Fitting a nanobody to 7,8-dihydroneopterin aldolase

How does a binder grip a surface where acids, bases and greasy side chains lie side by side? This site on 7,8-dihydroneopterin aldolase from Candidatus Desantisbacteria spans helices, a short stretch of strand and a lysine-rich tail, so a residue that complements one neighbour may repel the next.

Target sequence: MTKDKIILKGMSFYGYHGTSEIERRKGQRYYIDIEMIVDLEKAGRSDELSKTLDYKQACVLVKKIQGGKKYRLLEALAEDTAGALLDKFKEIHDITVKVRKPRPPVGGLIEYAEIEINRMQKPDKAWGSKIR

Starting nanobody: AVQLQASGGGFVQPGGSLRLSCAASGFTVWIYDMGWFRQAPGKEREFVSSIRGVRGTINYADSVKGRFTISRDNSKNTVYLQMNSLRAEDTATYYCAKGSYYDDSYEPGYWGQGTQVTVSS

Here is the predicted structure of the unmutated complex.
Amino acid sequence: MTKDKIILKGMSFYGYHGTSEIERRKGQRYYIDIEMIVDLEKAGRSDELSKTLDYKQACVLVKKIQGGKKYRLLEALAEDTAGALLDKFKEIHDITVKVRKPRPPVGGLIEYAEIEINRMQKPDKAWGSKIR
Amino acid sequence: AVQLQASGGGFVQPGGSLRLSCAASGFTVWIYDMGWFRQAPGKEREFVSSIRGVRGTINYADSVKGRFTISRDNSKNTVYLQMNSLRAEDTATYYCAKGSYYDDSYEPGYWGQGTQVTVSS
Repeated sequence: MTKDKIILKGMSFYGYHGTSEIERRKGQRYYIDIEMIVDLEKAGRSDELSKTLDYKQACVLVKKIQGGKKYRLLEALAEDTAGALLDKFKEIHDITVKVRKPRPPVGGLIEYAEIEINRMQKPDKAWGSKIR
Repeated sequence: AVQLQASGGGFVQPGGSLRLSCAASGFTVWIYDMGWFRQAPGKEREFVSSIRGVRGTINYADSVKGRFTISRDNSKNTVYLQMNSLRAEDTATYYCAKGSYYDDSYEPGYWGQGTQVTVSS
């Protein structure tokens, strides 16, 4: 199994995610980090763009997901982000998604709250296929 | 809360057409696996069609290929099933269904309420 990675760190967006009234009305800046385990050997040996994951498309997808609704939980935002990236890019073996809010509404007790999830790639499945 | 509202069923003569709609709320349709199943009285629920995930991969049951078309409108968070050349054997309750990428089952984990389709002369 490869240990090669593509890392997208510090993707910044303004969003209205959260359960508190202040968060959902005023919004705040959020950060998303993505770490994708992808075999990079073919791209590295060939210097061909078609042999690697286009991380610009990954960023566009993340932006579309986080902007598409107001999530109550950062875990749900992370879950949708991971699932969408794994579906779009079958070359990803594992993905780690971190979502952080830098000033959570807990009276200044912490600098940030961050959730981190890890999900593995699954084979394509199809409802209605013969027994698999 | 996840909700699936299926509509568009009705009575139609053989050879006719109907369009089913499944309006979804509580989740983003184009991220997940969406589809249609149907159940006739006394029979098991059977797969009709699906449109899967971000890539939008489409599948049909053999019995409906060439007659039914699944589609989605992401701006309305809605999935459609266009049913043409309807036959008596298409008579069933049609269910909209949702799965997720992480689902280990080859069947959906969430079902809407059905809409009745009746094809008779």

All structures and outcomes here come from computer prediction rather than laboratory measurement. Each variant is built on the current lead, the best design so far, and compared with it. Numbering runs sequentially along each chain, without an antibody scheme, and CDR1 to CDR3 are the nanobody's binding loops.

1. S105N and Y106T, both in CDR3, are predicted to be tolerated. Binder position 105 stays peripheral, while 106 trades packing on target Arg132 for a hydrogen bond between its backbone and that of Gly128. The nanobody framework gains contacts along the tail as CDR3 loses bonds to target Lys125, perhaps an even exchange. The starting design remains the lead.

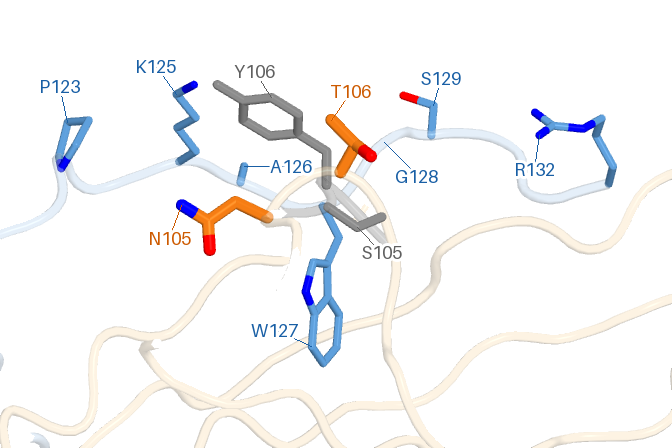
S105N and Y106T, with old side chains gray, new ones orange, and target residues including Lys125, Gly128 and Arg132 blue. In every panel, a dashed line is a polar contact in that particular model; only those that persist from model to model count as bonds in the text.

2. With T28N in CDR1 and S100A in CDR3, computed binding goes down. Binder position 28 only grazes the target with either side chain. Ser100 had a backbone hydrogen bond to target Lys125 that alanine lacks, but the pairing leaves the blame unassigned.

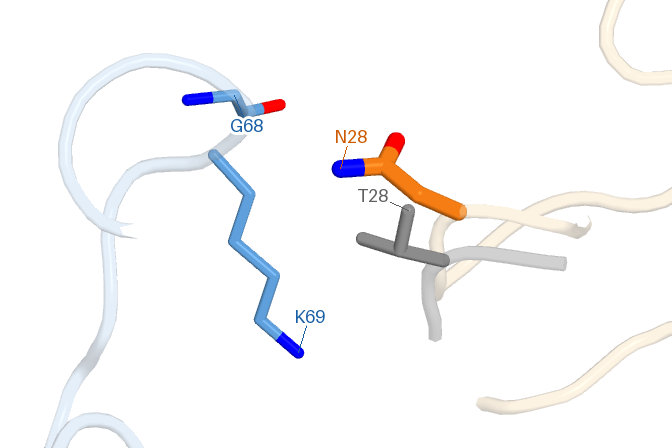
T28N beside target Gly68 and Lys69.

3. S50E in CDR2 leaves the modelled interaction about the same and is not kept. Like serine, glutamate rests against target Trp127, and it also reaches Ala126 and hydrogen bonds to the backbone of Trp127 and Gly128. Contacts lost around target Lys125 may cancel these gains.

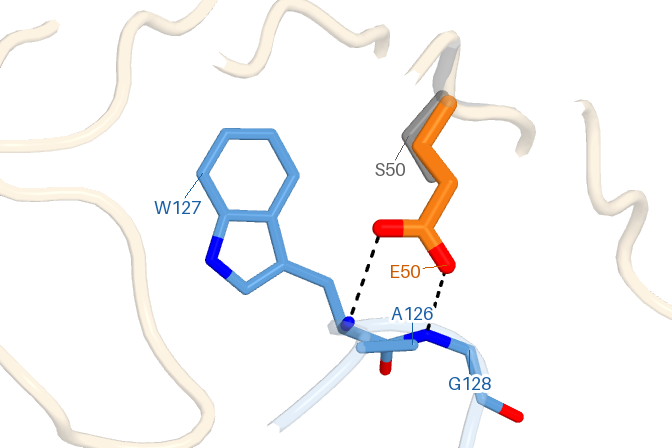
S50E with target Ala126, Trp127 and Gly128.

4. The calculation disfavors R55L in CDR2. Arginine lies along target Asp87, Lys88 and Lys90 and forms a salt bridge with Asp124. Leucine retains only a backbone bond to Asp87 and packing on Lys88, suggesting that arginine's reach and charge outweigh any repulsion from Lys90.

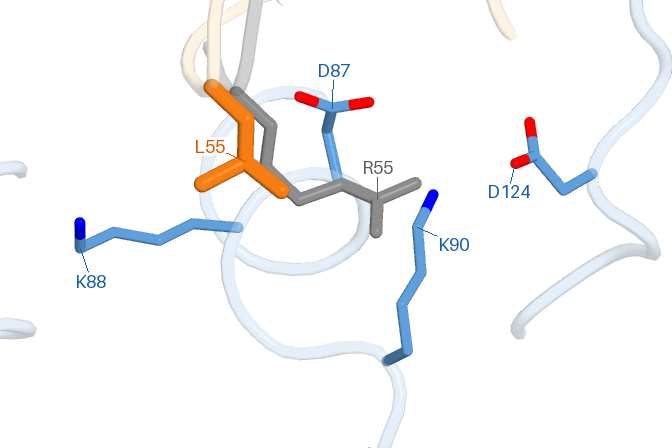
R55L among target Asp87, Lys88, Lys90 and Asp124.

5. T28Q in CDR1 is predicted to be advantageous. Where threonine merely brushed target Lys69, glutamine settles against Gly68 and Lys69 and hydrogen bonds to Tyr71 and the Ile65 backbone. Binder Gly26 also gains a backbone bond to Lys69, although CDR3 gives up some tail contacts. The longer side chain probably brings its amide within reach of new partners. This variant becomes the current lead.

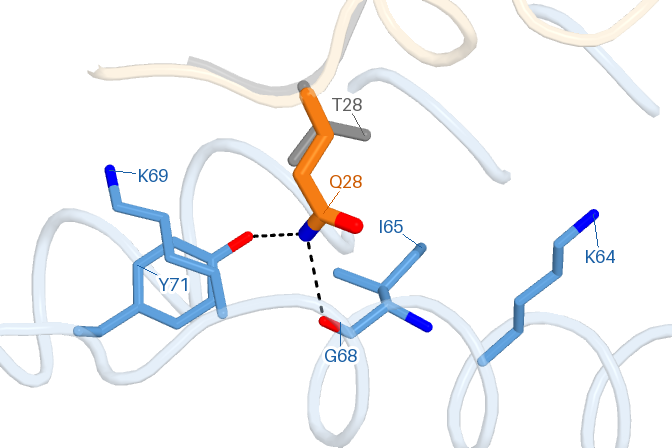
T28Q with target Ile65, Gly68, Lys69 and Tyr71.

6. Combining V54K in CDR2 with Y102T in CDR3 is expected to give a weaker binder. Lysine loses valine's packing on target Leu61, Ala84 and Lys88 and puts a positive charge near Lys64 and Lys88. Threonine forfeits tyrosine's packing and hydrogen bonds at target Glu79 and Gly83. Either change could explain the decline.

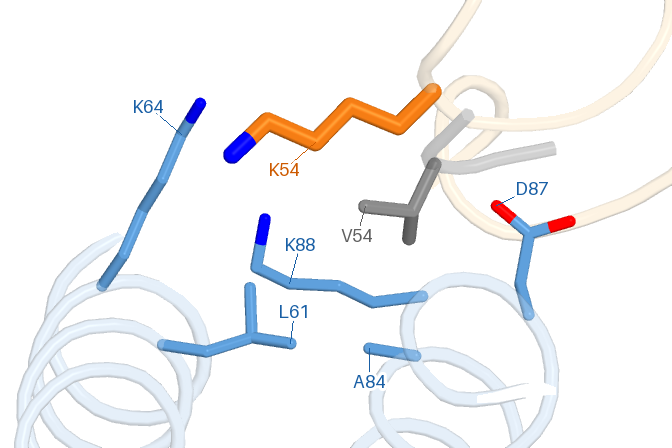
V54K among target Leu61, Lys64, Ala84 and Lys88.

7. With R55Y in CDR2 and Y106L in CDR3, the modelled interaction gets weaker. Binder Tyr55 engages target Lys88 but cannot replace the salt bridge to Asp124. Leu106 only skims the tail, where tyrosine lay against target Lys125, Ser129 and Ile131. The result echoes R55L, though both changes may contribute.

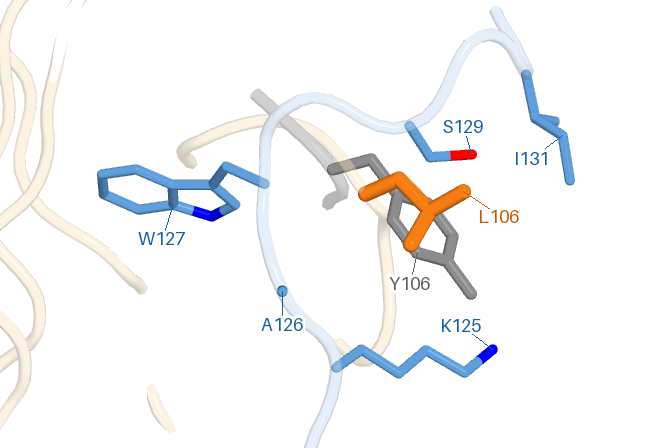
Y106L near target Lys125, Ser129 and Ile131.

8. D104Q in CDR3 makes little difference to computed binding, so the lead stands. Aspartate's salt bridge to target Lys122 disappears, and glutamine makes only glancing contact with Pro123. That charge pair apparently contributes little, as often happens when water competes for both partners.

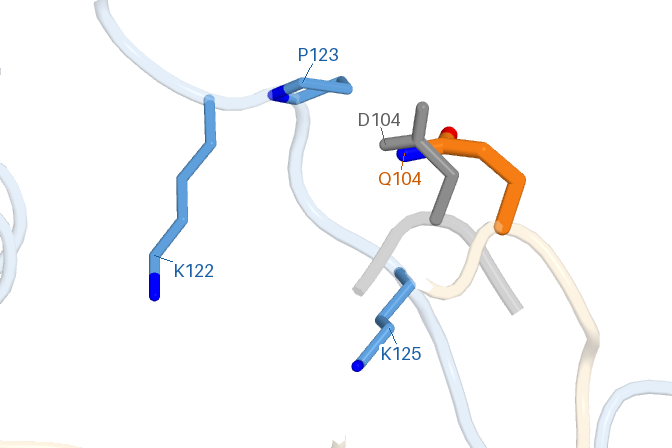
D104Q beside target Lys122, Pro123 and Lys125.

9. I31L in CDR1 and Y101R in CDR3 are together favored by the calculation. Leucine sits against target Ile65 and Asp80 just as isoleucine did. Arginine gives up tyrosine's contacts with target Gly83, Leu86, Asp87 and Gln121 and bonds to the Met120 backbone, despite the like charge of nearby Lys122. Binder Tyr102 swaps its bonds to the target backbone for one to the Glu79 side chain. Neither change can claim the credit alone, and both enter the current lead.

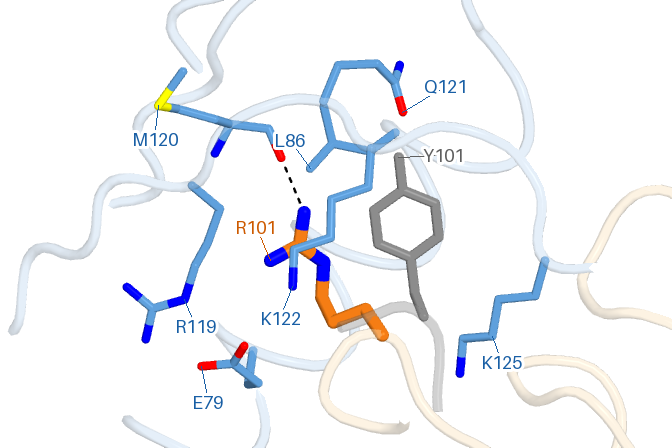
Y101R with target Glu79, Leu86, Met120, Gln121 and Lys122.

10. V54E in CDR2 plus R101V in CDR3 is predicted to be damaging. Binder Glu54 forms a salt bridge with target Lys88 but sacrifices valine's packing and its backbone bond to Asp87. Binder Val101 touches target Gly83 and loses the bonds to Met120 and Lys122. New salt bridges, including those from binder Arg52, seem insufficient compensation.

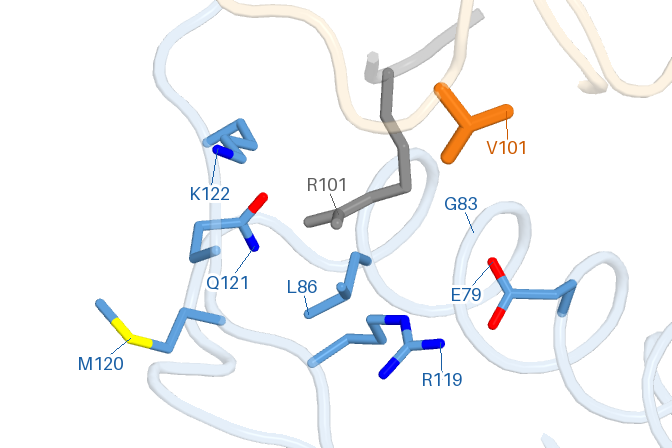
R101V near target Gly83, Met120 and Lys122.

11. S100G in CDR3 sends computed binding down. Serine's backbone bonded to target Lys125, whereas glycine has no lasting contact. Earlier variants lost that bond without a net penalty, so serine may also help shape the loop, which would fit the result for the pair containing S100A.

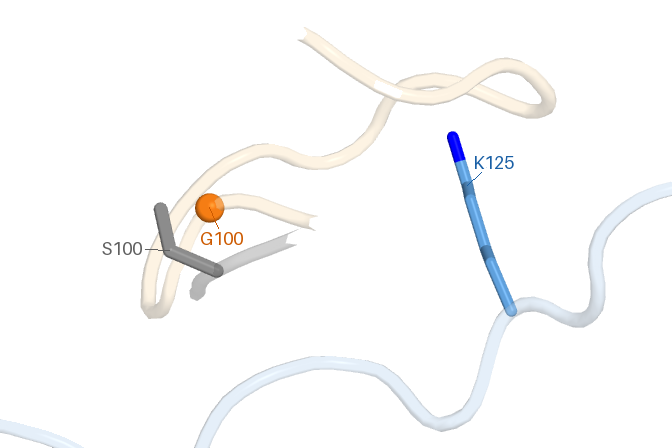
S100G beside target Lys125.

12. Q28N in CDR1 is expected to make a far weaker binder. Asparagine scarcely reaches target Lys69, losing glutamine's packing and its bonds to Ile65 and Tyr71. The bond from binder Gly26 goes too. Both side chains end in an amide and differ by a single methylene, so reach is the likely explanation.

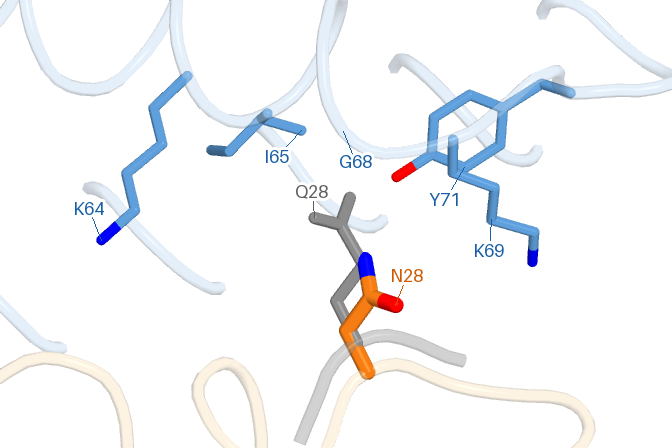
Q28N with target Ile65, Gly68, Lys69 and Tyr71.

13. G53T in CDR2 is disfavored by the calculation. Threonine presses against target Asp87, which glycine hardly touched. Binder Arg52 and Arg55 gain salt bridges, while Arg55 stops packing on target Lys88. These contacts do not readily explain the decline, though the loop may need glycine's backbone freedom.

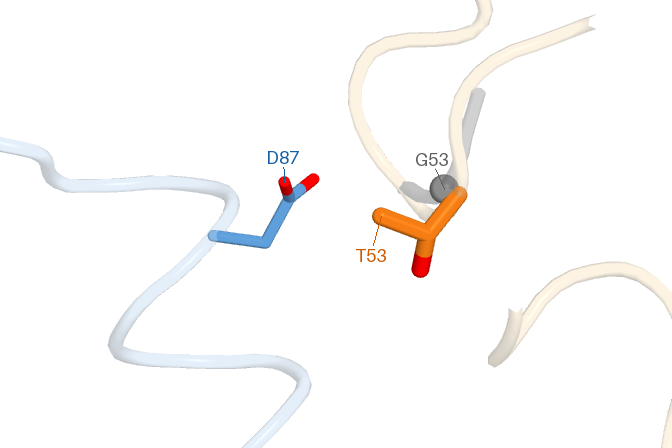
G53T next to target Asp87.

14. After D33G in CDR1, the modelled interaction gets weaker. Aspartate lay against target Trp127, and glycine leaves that ring almost untouched. Binder Tyr102 also loses its bond to target Glu79. The missing side chain may cost both packing and loop support.

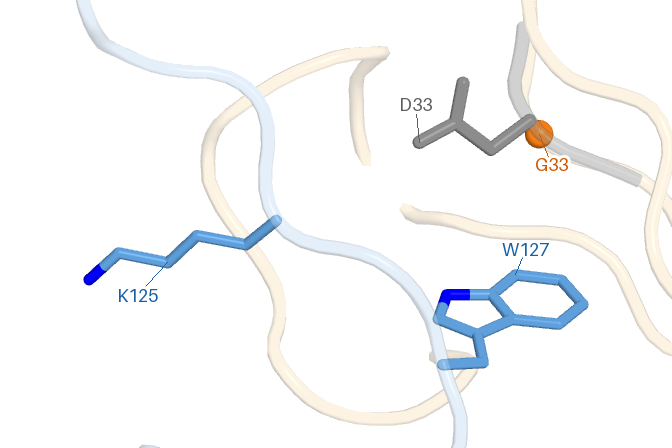
D33G with target Lys125 and Trp127.

15. With R52N in CDR2, computed binding goes up. Arginine's hydrogen bond to the target Lys125 backbone gives way to one from asparagine to Asp87. Binder Val54 and Arg55 also gain contacts with Asp87, although binder Asp33 now sits near that like charge. A compact, neutral amide may let the loop seat more closely, and the change is kept.

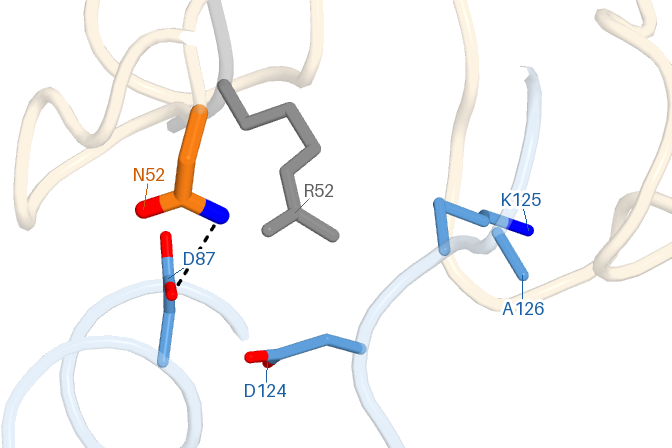
R52N among target Asp87, Asp124, Lys125 and Ala126.

This last variant is the best design overall. It carries T28Q, I31L, R52N and Y101R, has a confidently modelled interface, and is predicted to be a far stronger binder than the starting nanobody.

Final sequence: AVQLQASGGGFVQPGGSLRLSCAASGFQVWLYDMGWFRQAPGKEREFVSSINGVRGTINYADSVKGRFTISRDNSKNTVYLQMNSLRAEDTATYYCAKGSRYDDSYEPGYWGQGTQVTVSS

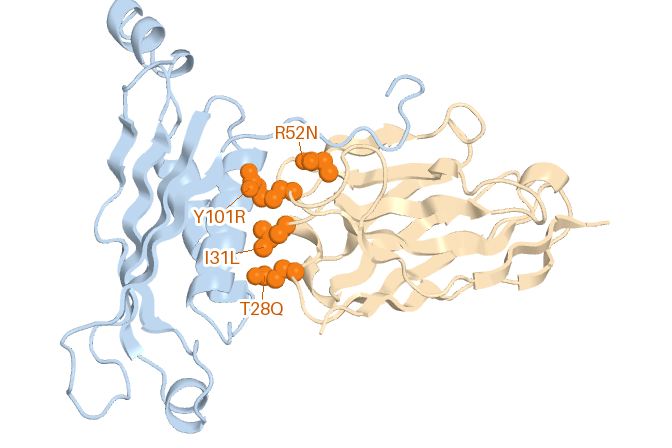
The final complex, with the target pale blue, the binder pale orange, and side chains that differ from the start as orange spheres.

What does this target want from a binder? The predictions favor polar side chains of suitable length: glutamine at binder position 28 to reach target Tyr71 and the Ile65 backbone, asparagine at 52 to meet Asp87, and arginine at 55 to pair with Asp87 and Asp124. Binder Leu31 and Arg101 are favored as a pair, with neighbouring Tyr102 bonding to target Glu79 and Arg119.

Nonpolar packing supports these bonds in the model. Binder Trp30 and Val54 rest on the helical surface around target Leu61, while binder Asp33, Phe37, Phe47, Ser50 and Pro108 surround target Trp127. The tryptophan, phenylalanines and proline on the binder side go unvaried, so their importance is inferred from structure alone.

The predictions argue against shortening position 28, putting leucine at 55, replacing Gly53 with threonine, or reducing Asp33 or Ser100 to glycine. Either charge at 54 also looks unpromising, though each appears only alongside another change. Extra salt bridges are no guarantee of better computed binding here, where side-chain length and fit appear to matter more.